Designing a minibinder for a clostridial NADH dehydrogenase subunit

A surface that mixes aromatic rings, charged side chains and exposed backbone poses an awkward chemical problem: a binder must cover the nonpolar parts while supplying partners for the polar groups it takes out of water. Here such a surface ran across helices, strands and loops of a respiratory-chain NADH dehydrogenase subunit from Clostridia. All structures and binding effects described here were computed predictions, not experimental measurements.

The target sequence was: MGNNIINEISKENLLTIVKNIRDKGGRLVAINGYVNKEKTNIVVYTLEYDDVRGQYRIIGEDRIPTLTNIYKGAQWFEEEIQEMMPVKFDGLEFSGRLFLPEEFKNGEGQILIMTLEELKKLKDK

The starting minibinder, 64 residues in three helices, was: SRERRRRFEERAKHLASHLKFLREEGVEDYEGYERKFFARAKKIAKILGFSEEEIEEKLKEYLQ

The predicted pose of the binder on its target:
């Protein structure tokens, strides 16, 4: 029997809510997103503490503060969402090192999934 | 390498988890999302030096 609590929250309250859960020893389970049929951005944060999972939904935003200063593991989820839907995470530093090909070793940003045109530009430098 | 394998499996697990979420959410055009996520997984596999078949098998495994 899952203990799911579903809350709609504002982006302005996001960091406070997540920090409170972190302070209680909670963990970030996932960040997921989609665009509904009304073309509204839906971003859902799943956090867990004491075997209780809470879902926190931010609806209709195109800019949301990053969680990466609270949970470094948020970075992959946020990068995935930015790539799939028109949402930006303010303060997110690109972590291209996780997906960098060997030929891009300097640690500067790399787009995880690149068009052939973009790859050619990097190789020509 | 061991690190490339770890990254491969972590990414496959995260993509599958996102697809499971979309399925449970009942999103319109789940099949469209599935196609995009499998295509993305294949690009990740290529970057990390794994076959398309291998990532497909992992995604199907994690989607159970």
């Amino acid at each position: 029997m899952g203990n799911n609590i579903i809350n709609e929250i504002s982006k302005e309250n996001l960091l406070t809510i997540v920090k409170n859960i972190r302070d209680k020893g909670g963990r970030l389970v996932a960040i997921n997103g989609y665009v509904n049929k009304e073309k509204t951005n839906i971003v859902v944060y799943t956090l867990e503490y004491d075997d209780v999972r809470g879902q926190y939904r931010i609806i209709g935003e195109d800019r949301i503060p990053t969680l990466t200063n609270i949970y470094k593991g948020a970075q992959w989820f946020e990068e995935e969402i930015q790539e799939m839907m028109p949402v930006k995470f303010d303060g997110l530093e690109f972590s291209g090192r996780l997906f960098l090909p060997e030929e891009f070793k300097n640690g500067e940003g790399q787009i995880l999934i690149m068009t052939l045109e973009e790859l050619k530009k990097l190789k020509d430098k | 390498s061991r690190e490339r394998r770890r990254r491969f499996e972590e990414r496959a697990k995260h993509l599958a988890s996102h697809l499971k979420f979309l399925r449970e959410e009942g999103v319109e055009d789940y099949e469209g999302y599935e196609r995009k996520f499998f295509a993305r997984a294949k690009k990740i596999a290529k970057i990390l030096g794994f076959s398309e078949e291998e990532i497909e098998e992992k995604l199907k495994e994690y989607l159970q």

Each candidate was made from the best design so far, the incumbent, and compared with it. Substitutions, always in the binder, were carried forward only when a candidate became the incumbent.

The first candidate combined R7E, S17D and I47A. In helix 1, R7 had hydrogen-bonded to the backbone of target R97, and S17 had no stable partner; I47 in helix 2 had grazed target F99. With these substitutions, predicted affinity rose sharply, and the candidate became the incumbent. In a shifted pose, E7 lay against target W76 and formed a salt bridge with R97, while binder H14 gained a hydrogen bond to target E80. Replacing a positive charge with a negative one beside an arginine plausibly helped, although this candidate could not separate the three effects.

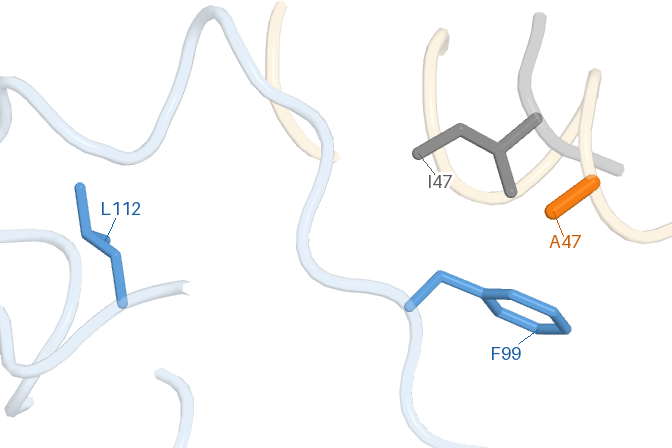
I47A beside target F99 and L112, with the old side chain gray, the new one orange and target residues blue. Each close-up shows one of several predicted models, with close polar atoms joined by dashes; some don't hold up in repeat predictions, and the text doesn't count them.

K60E reversed a charge in helix 3, where the lysine had made no lasting contact with the target. Predicted affinity stayed about the same, and the incumbent remained. The glutamate found no partner either, which probably explained the indifference to charge.

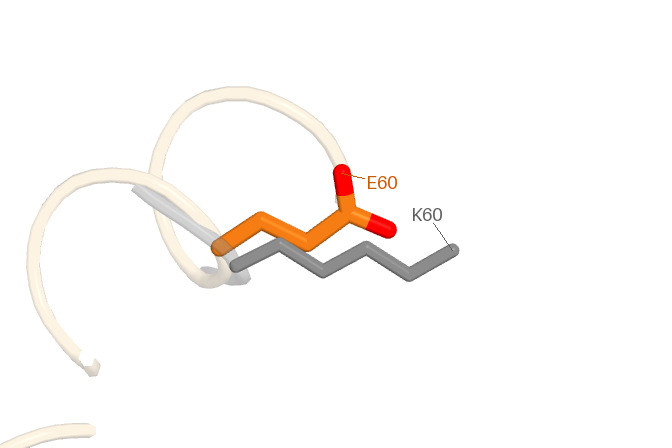
K60E, with no target residue near enough to draw.

H18T and R40T came together. H18 in helix 1 had rested on target N32 and hydrogen-bonded to the backbone of G33; R40 in helix 2 had lain against target E80 and E83, forming a salt bridge with the latter. The prediction was a large regression from the incumbent. The binder moved, leaving T18 only brushing the target and T40 against target I111. Binder E7, E10 and R11 all left target W76, despite new polar contacts nearby. Threonine was probably too short to take over either role.

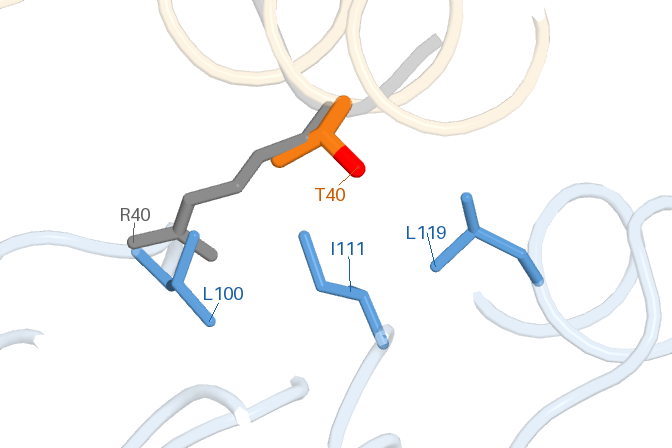
R40T with target L100, I111 and L119, the old binder laid onto the new pose.

E7G removed the side chain that met target W76 and R97, while A39R changed a helix 2 position with no regular contact. With this pair, affinity was expected to fall. Neither new residue engaged the target, the pose shifted, and binder H14 lost its hydrogen bond to target E80. The missing salt bridge and glycine's low helix propensity were both plausible causes, though A39R could have contributed.

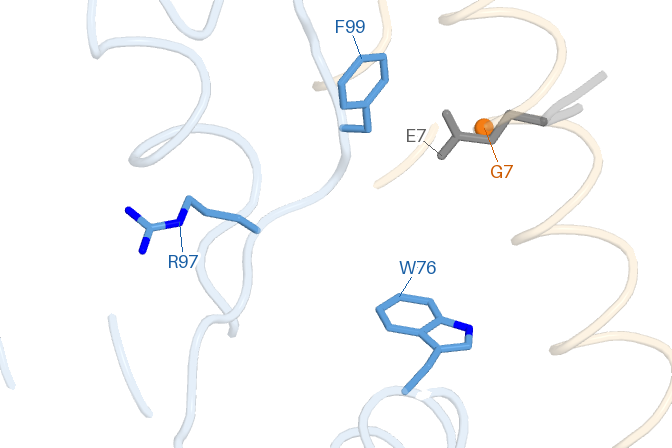
E7G with target W76, R97 and F99.

Y33K replaced a helix 2 tyrosine that had leaned on target Y34 and hydrogen-bonded to the backbone of V35. Predicted affinity went down steeply. The lysine scarcely reached either residue, and in the altered pose helix 1 lost packing against target W76. This single substitution suggested that a rigid ring tipped with a hydroxyl helped set the whole binder's position, as a flexible lysine could not.

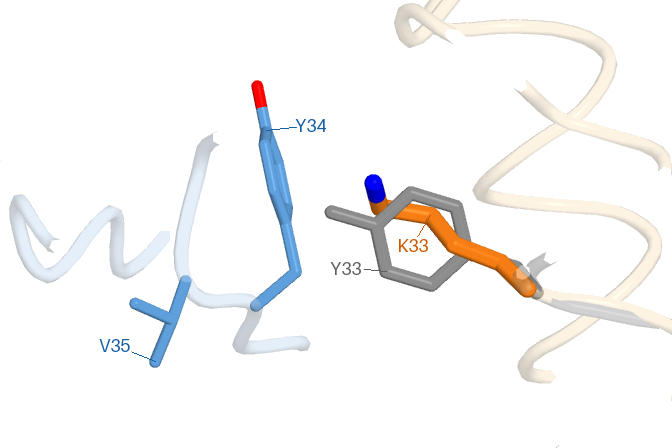
Y33K with target Y34 and V35, the old binder laid onto the new pose.

F37D and R40K both altered helix 2, where F37 had covered target M84 and R40 had engaged target E80 and E83. The modelled result was a major step back. K40 formed salt bridges with both glutamates, but D37 hardly met M84, and binder H18 slipped off target N32. Since the charge pairing survived, putting a carboxylate beside the nonpolar methionine seemed the likelier cause.

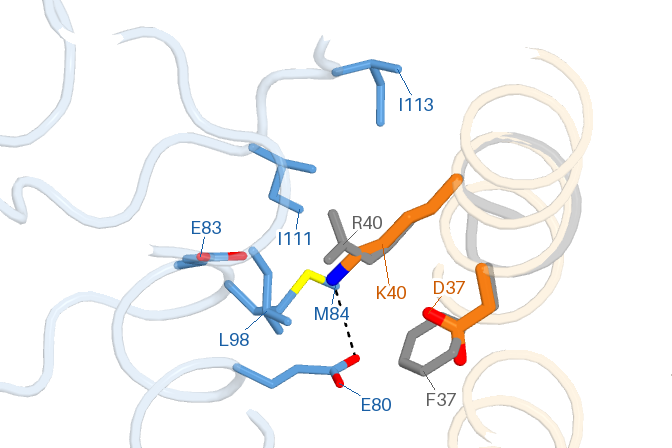
R40K and F37D with target E80, E83, M84, L98, I111 and I113, the old binder laid onto the new pose.

L22E put a charge where a helix 1 leucine had touched target Y34, and R40Q removed the charge facing target E80 and E83. With both in place, computed affinity fell greatly. No reliable binding pose emerged, so new contacts could not be assigned. Lost nonpolar cover, the lost salt bridge or both might have been responsible.

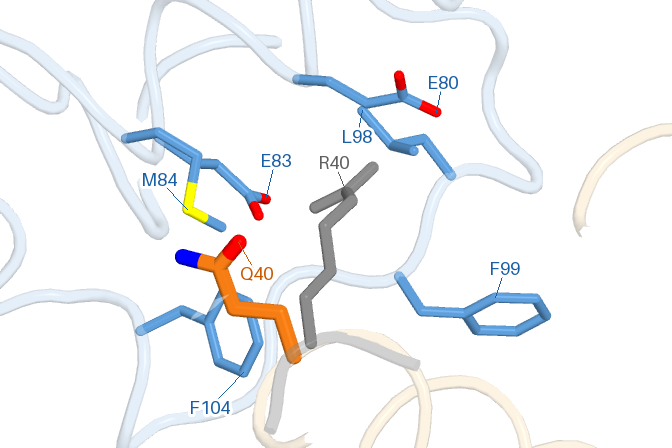
R40Q with target E80, E83, M84, L98, F99 and F104, the variant laid onto the earlier design's pose.

Another candidate carried E10Q, F21V and I44A. In helix 1, E10 had touched target W76, and F21 had nestled among the target's strand residues N32, Y34 and V44; I44 in helix 2 had no consistent contact. Predicted affinity dropped far, and the binder could not be placed with confidence. Valine may have been too small to fill the ring's space, but the effects were inseparable.

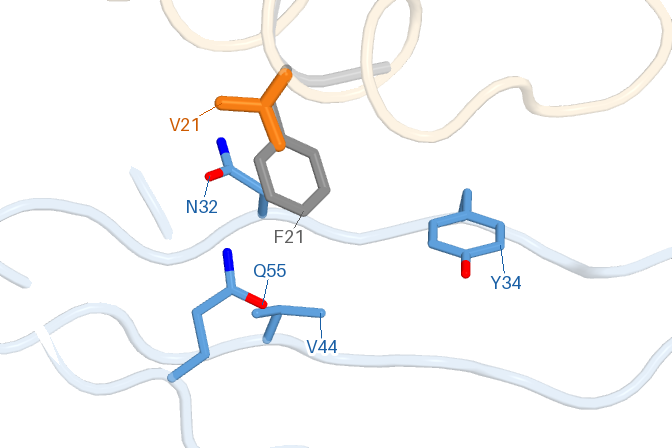
F21V with target N32, Y34, V44 and Q55, the variant laid onto the earlier design's pose.

R4K and E25A changed opposite ends of helix 1. R4 had sat near the like charge of target R97, while E25 had packed against and hydrogen-bonded to target Y34 and formed a salt bridge with R57. The prediction was a regression from the incumbent. In the shifted pose, K4 had no firm contact and A25 only grazed target M1. Losing the glutamate's interactions probably outweighed any relief of repulsion.

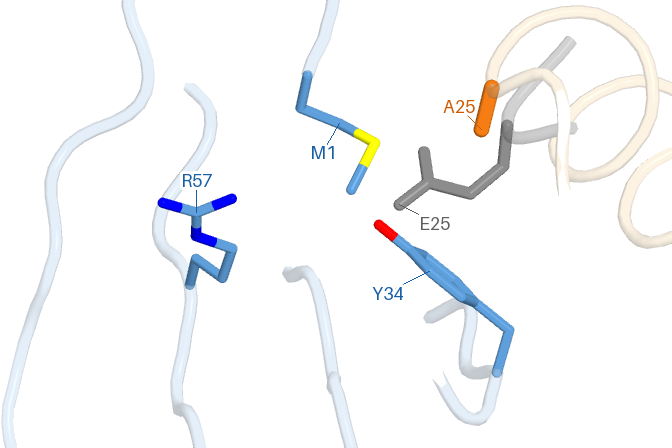
E25A with target M1, Y34 and R57.

K43R exchanged one cation for another in helix 2, where the lysine had no persistent partner. With arginine there, predicted affinity rose, and this candidate became the incumbent. R43 formed a salt bridge with target E83, hydrogen-bonded to the backbone of F99 and lay against F99 and P101; binder I44 also reached target F99. Arginine's longer reach and broad guanidinium group probably achieved what charge alone had not.

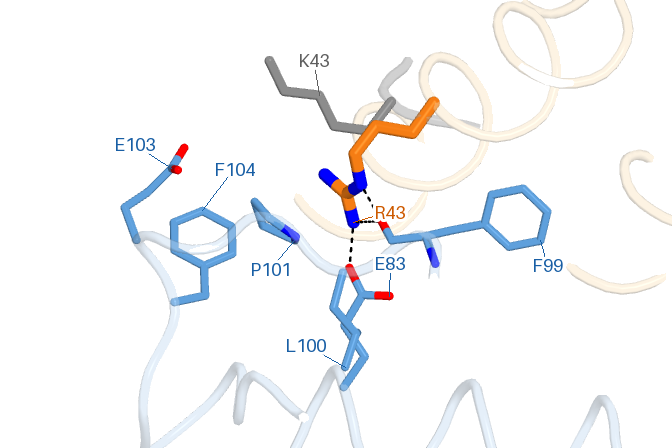
K43R with target E83, F99, L100, P101, E103 and F104.

H14R was paired with K36N. H14 in helix 1 had sat against target W76 and F77 while hydrogen-bonding to E80, and K36 in helix 2 had touched target M84. Predicted affinity went down sharply, with no dependable pose to inspect. Arginine may have fitted poorly where a compact ring had sat, though the shorter side chain at position 36 could also have mattered.

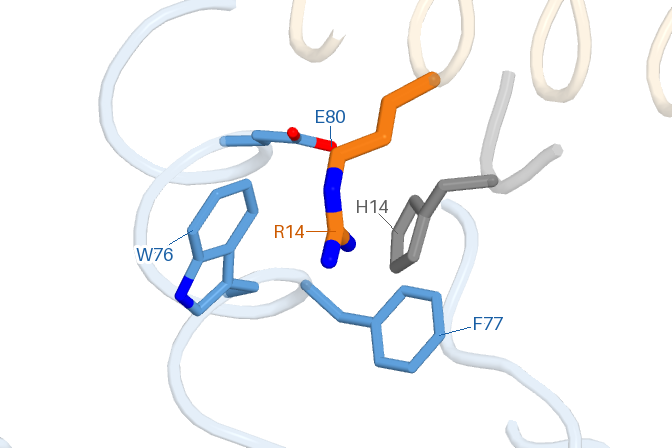
H14R with target W76, F77 and E80.

I55M and L59M replaced helix 3 residues that had no sustained contact with the target. The computed result was an improvement, and both were carried forward in a new incumbent. Neither methionine engaged the target, and binder F21 lost its packing against target Y34, so the contacts did not explain the gain.

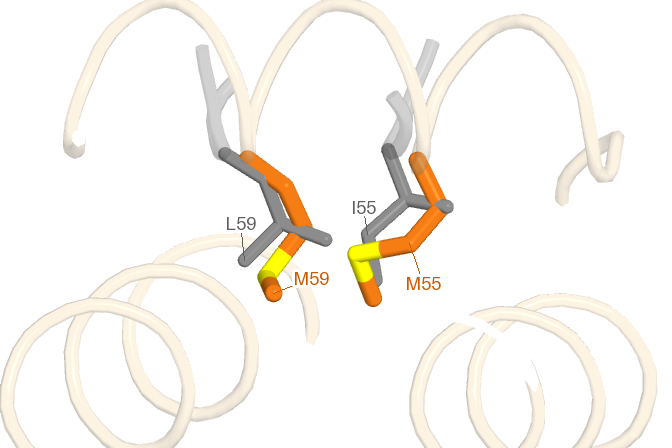
I55M and L59M, with no target residue near enough to draw.

E25N, K36F and R40A followed. E25 had held target Y34 and R57, K36 had touched target M84, and R40 had spanned target E80, E83 and M84. With all three, affinity was expected to fall steeply. The binder shifted, and F36 settled among target E83, M84, F104, G109, L112 and I113. However, N25 and A40 made little contact, and binder R43 lost its salt bridge to target E83. Broad new packing apparently could not repay the lost charge pairs.

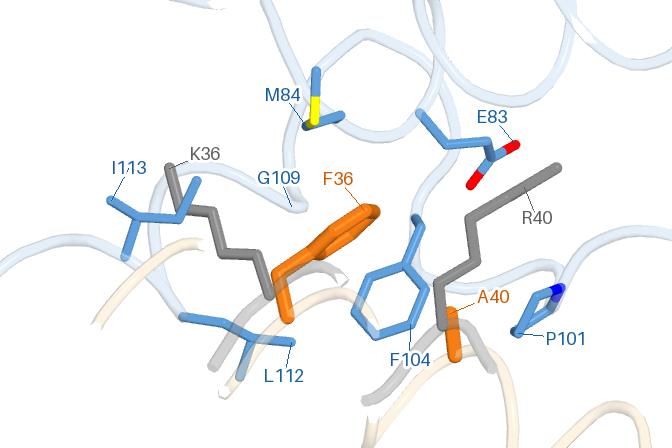
K36F and R40A with target E83, M84, P101, F104, G109, L112 and I113.

E10R reversed the charge of a residue that had rested on target W76. Predicted affinity went down. R10 found no steady partner, and the pose moved, bringing binder L48 onto target L98. Lost tryptophan contact was a likely cause, perhaps compounded by extra positive charge in the region facing target R97.

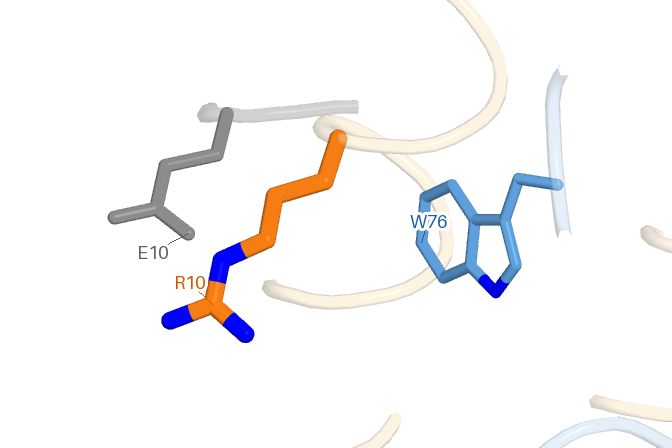
E10R with target W76.

H14A removed the ring that met target W76, F77 and E80, while E25R reversed the charge beside target Y34 and R57. The prediction put this candidate far behind the incumbent. A14 only brushed target F77; R25 still lay on target Y34, but without the hydrogen bond or salt bridge. An unfilled space by the aromatic rings and a cation near R57 could each have hurt.

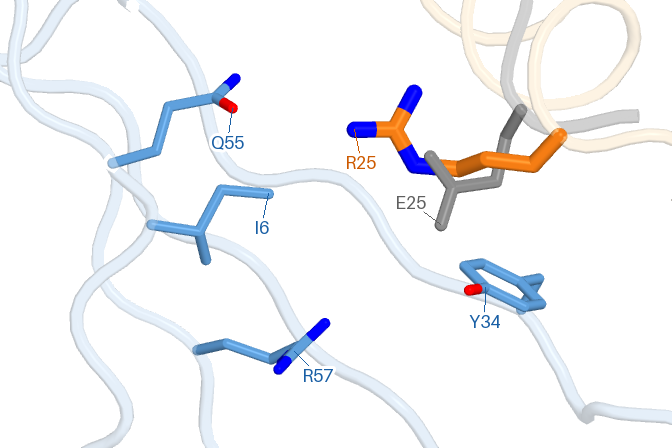
E25R with target I6, Y34, Q55 and R57.

E7Q, on its own, neutralized the glutamate that had packed against target W76 and paired with R97. With the amide there, modelled affinity fell sharply. Q7 only skimmed target L98, F99 and L100, and the displaced binder lost the hydrogen bond from its H14 to target E80. Because glutamine is nearly the same size as glutamate, the result pointed to the charge itself.

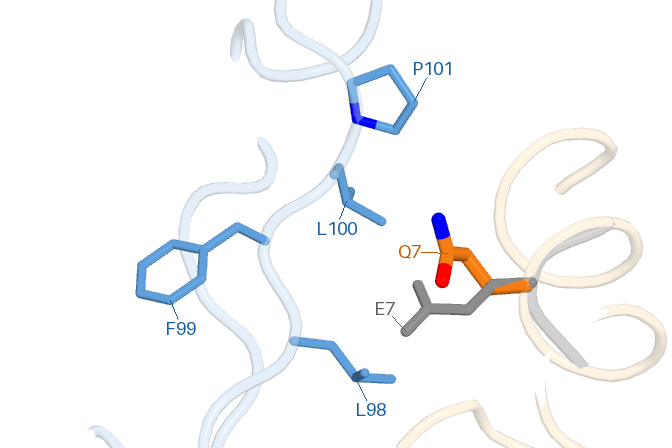
E7Q with target L98, F99, L100 and P101, the old binder laid onto the new pose.

F21Y added a hydroxyl to the ring that had sat against target N32 and V44, and E28K reversed the charge of a loop residue that had touched target K37. Predicted affinity went down greatly, and no trustworthy pose was found. The hydroxyl might have crowded the strand surface, or the new lysine might have been repelled by target K37; the two possibilities could not be distinguished.

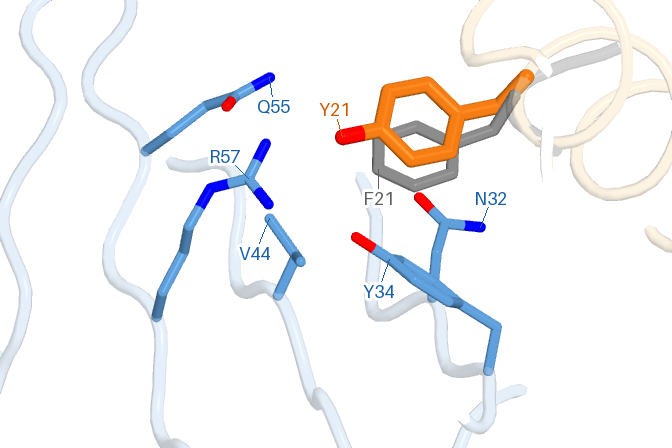
F21Y with target N32, Y34, V44, Q55 and R57, the variant laid onto the earlier design's pose.

E7Q was also combined with E28A and A39G. E7 had met target W76 and R97, E28 had rested on target K37, and A39 had no settled contact. The prediction was a regression from the incumbent, though less severe than with E7Q alone. In the new pose, binder Q7 and E3 lay against target L100, A28 scarcely reached target K37, and G39 remained unengaged. The missing salt bridge probably hurt again, but the contacts did not clearly explain the milder loss.

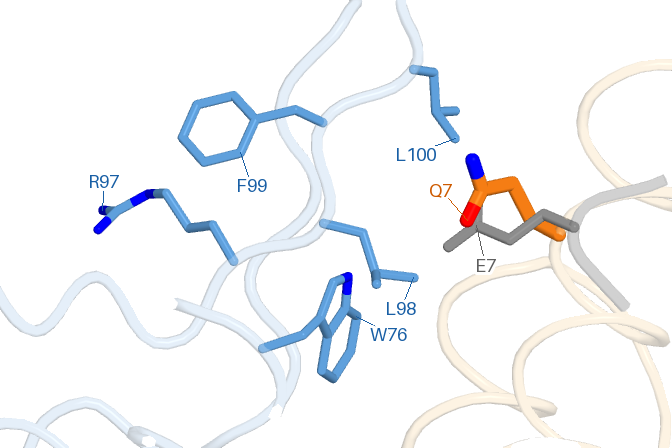
E7Q with target W76, R97, L98, F99 and L100.

The best design overall carried R7E, S17D, K43R, I47A, I55M and L59M. Its interface was modelled with confidence, and it was predicted to bind far better than the starting design.

Its sequence was: SRERRREFEERAKHLADHLKFLREEGVEDYEGYERKFFARAKRIAKALGFSEEEMEEKMKEYLQ

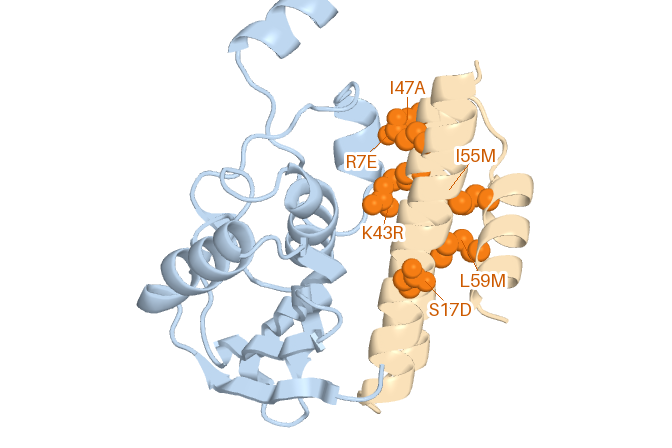
The whole final complex, with the target pale blue, the binder pale orange and the side chains that differ from the start as orange spheres.

The predictions favored a binder whose first two helices laid rings against the target and flanked them with complementary charges. Glutamate was preferred at binder position 7, against target W76 and R97, and at position 25, against target Y34 and R57. Arginines at binder positions 40 and 43 suited target E83, and at 43 arginine outperformed lysine. Among the binder's rings, H14 met target W76, F77 and E80; H18 and Y33 hydrogen-bonded to the target's strand backbone; F21 covered target N32 and V44; and F37 covered target M84. Single substitutions supported binder E7, E10, Y33 and R43 most directly, while the other preferences were inferred from combined changes.

The predictions disfavored neutralizing or reversing the paired charges, exchanging interface rings for small or charged side chains, and gaining nonpolar contact at the cost of salt bridges. Away from the interface, they tolerated a charge reversal at binder position 60 and favored the methionine pair at 55 and 59, for reasons the contacts did not reveal.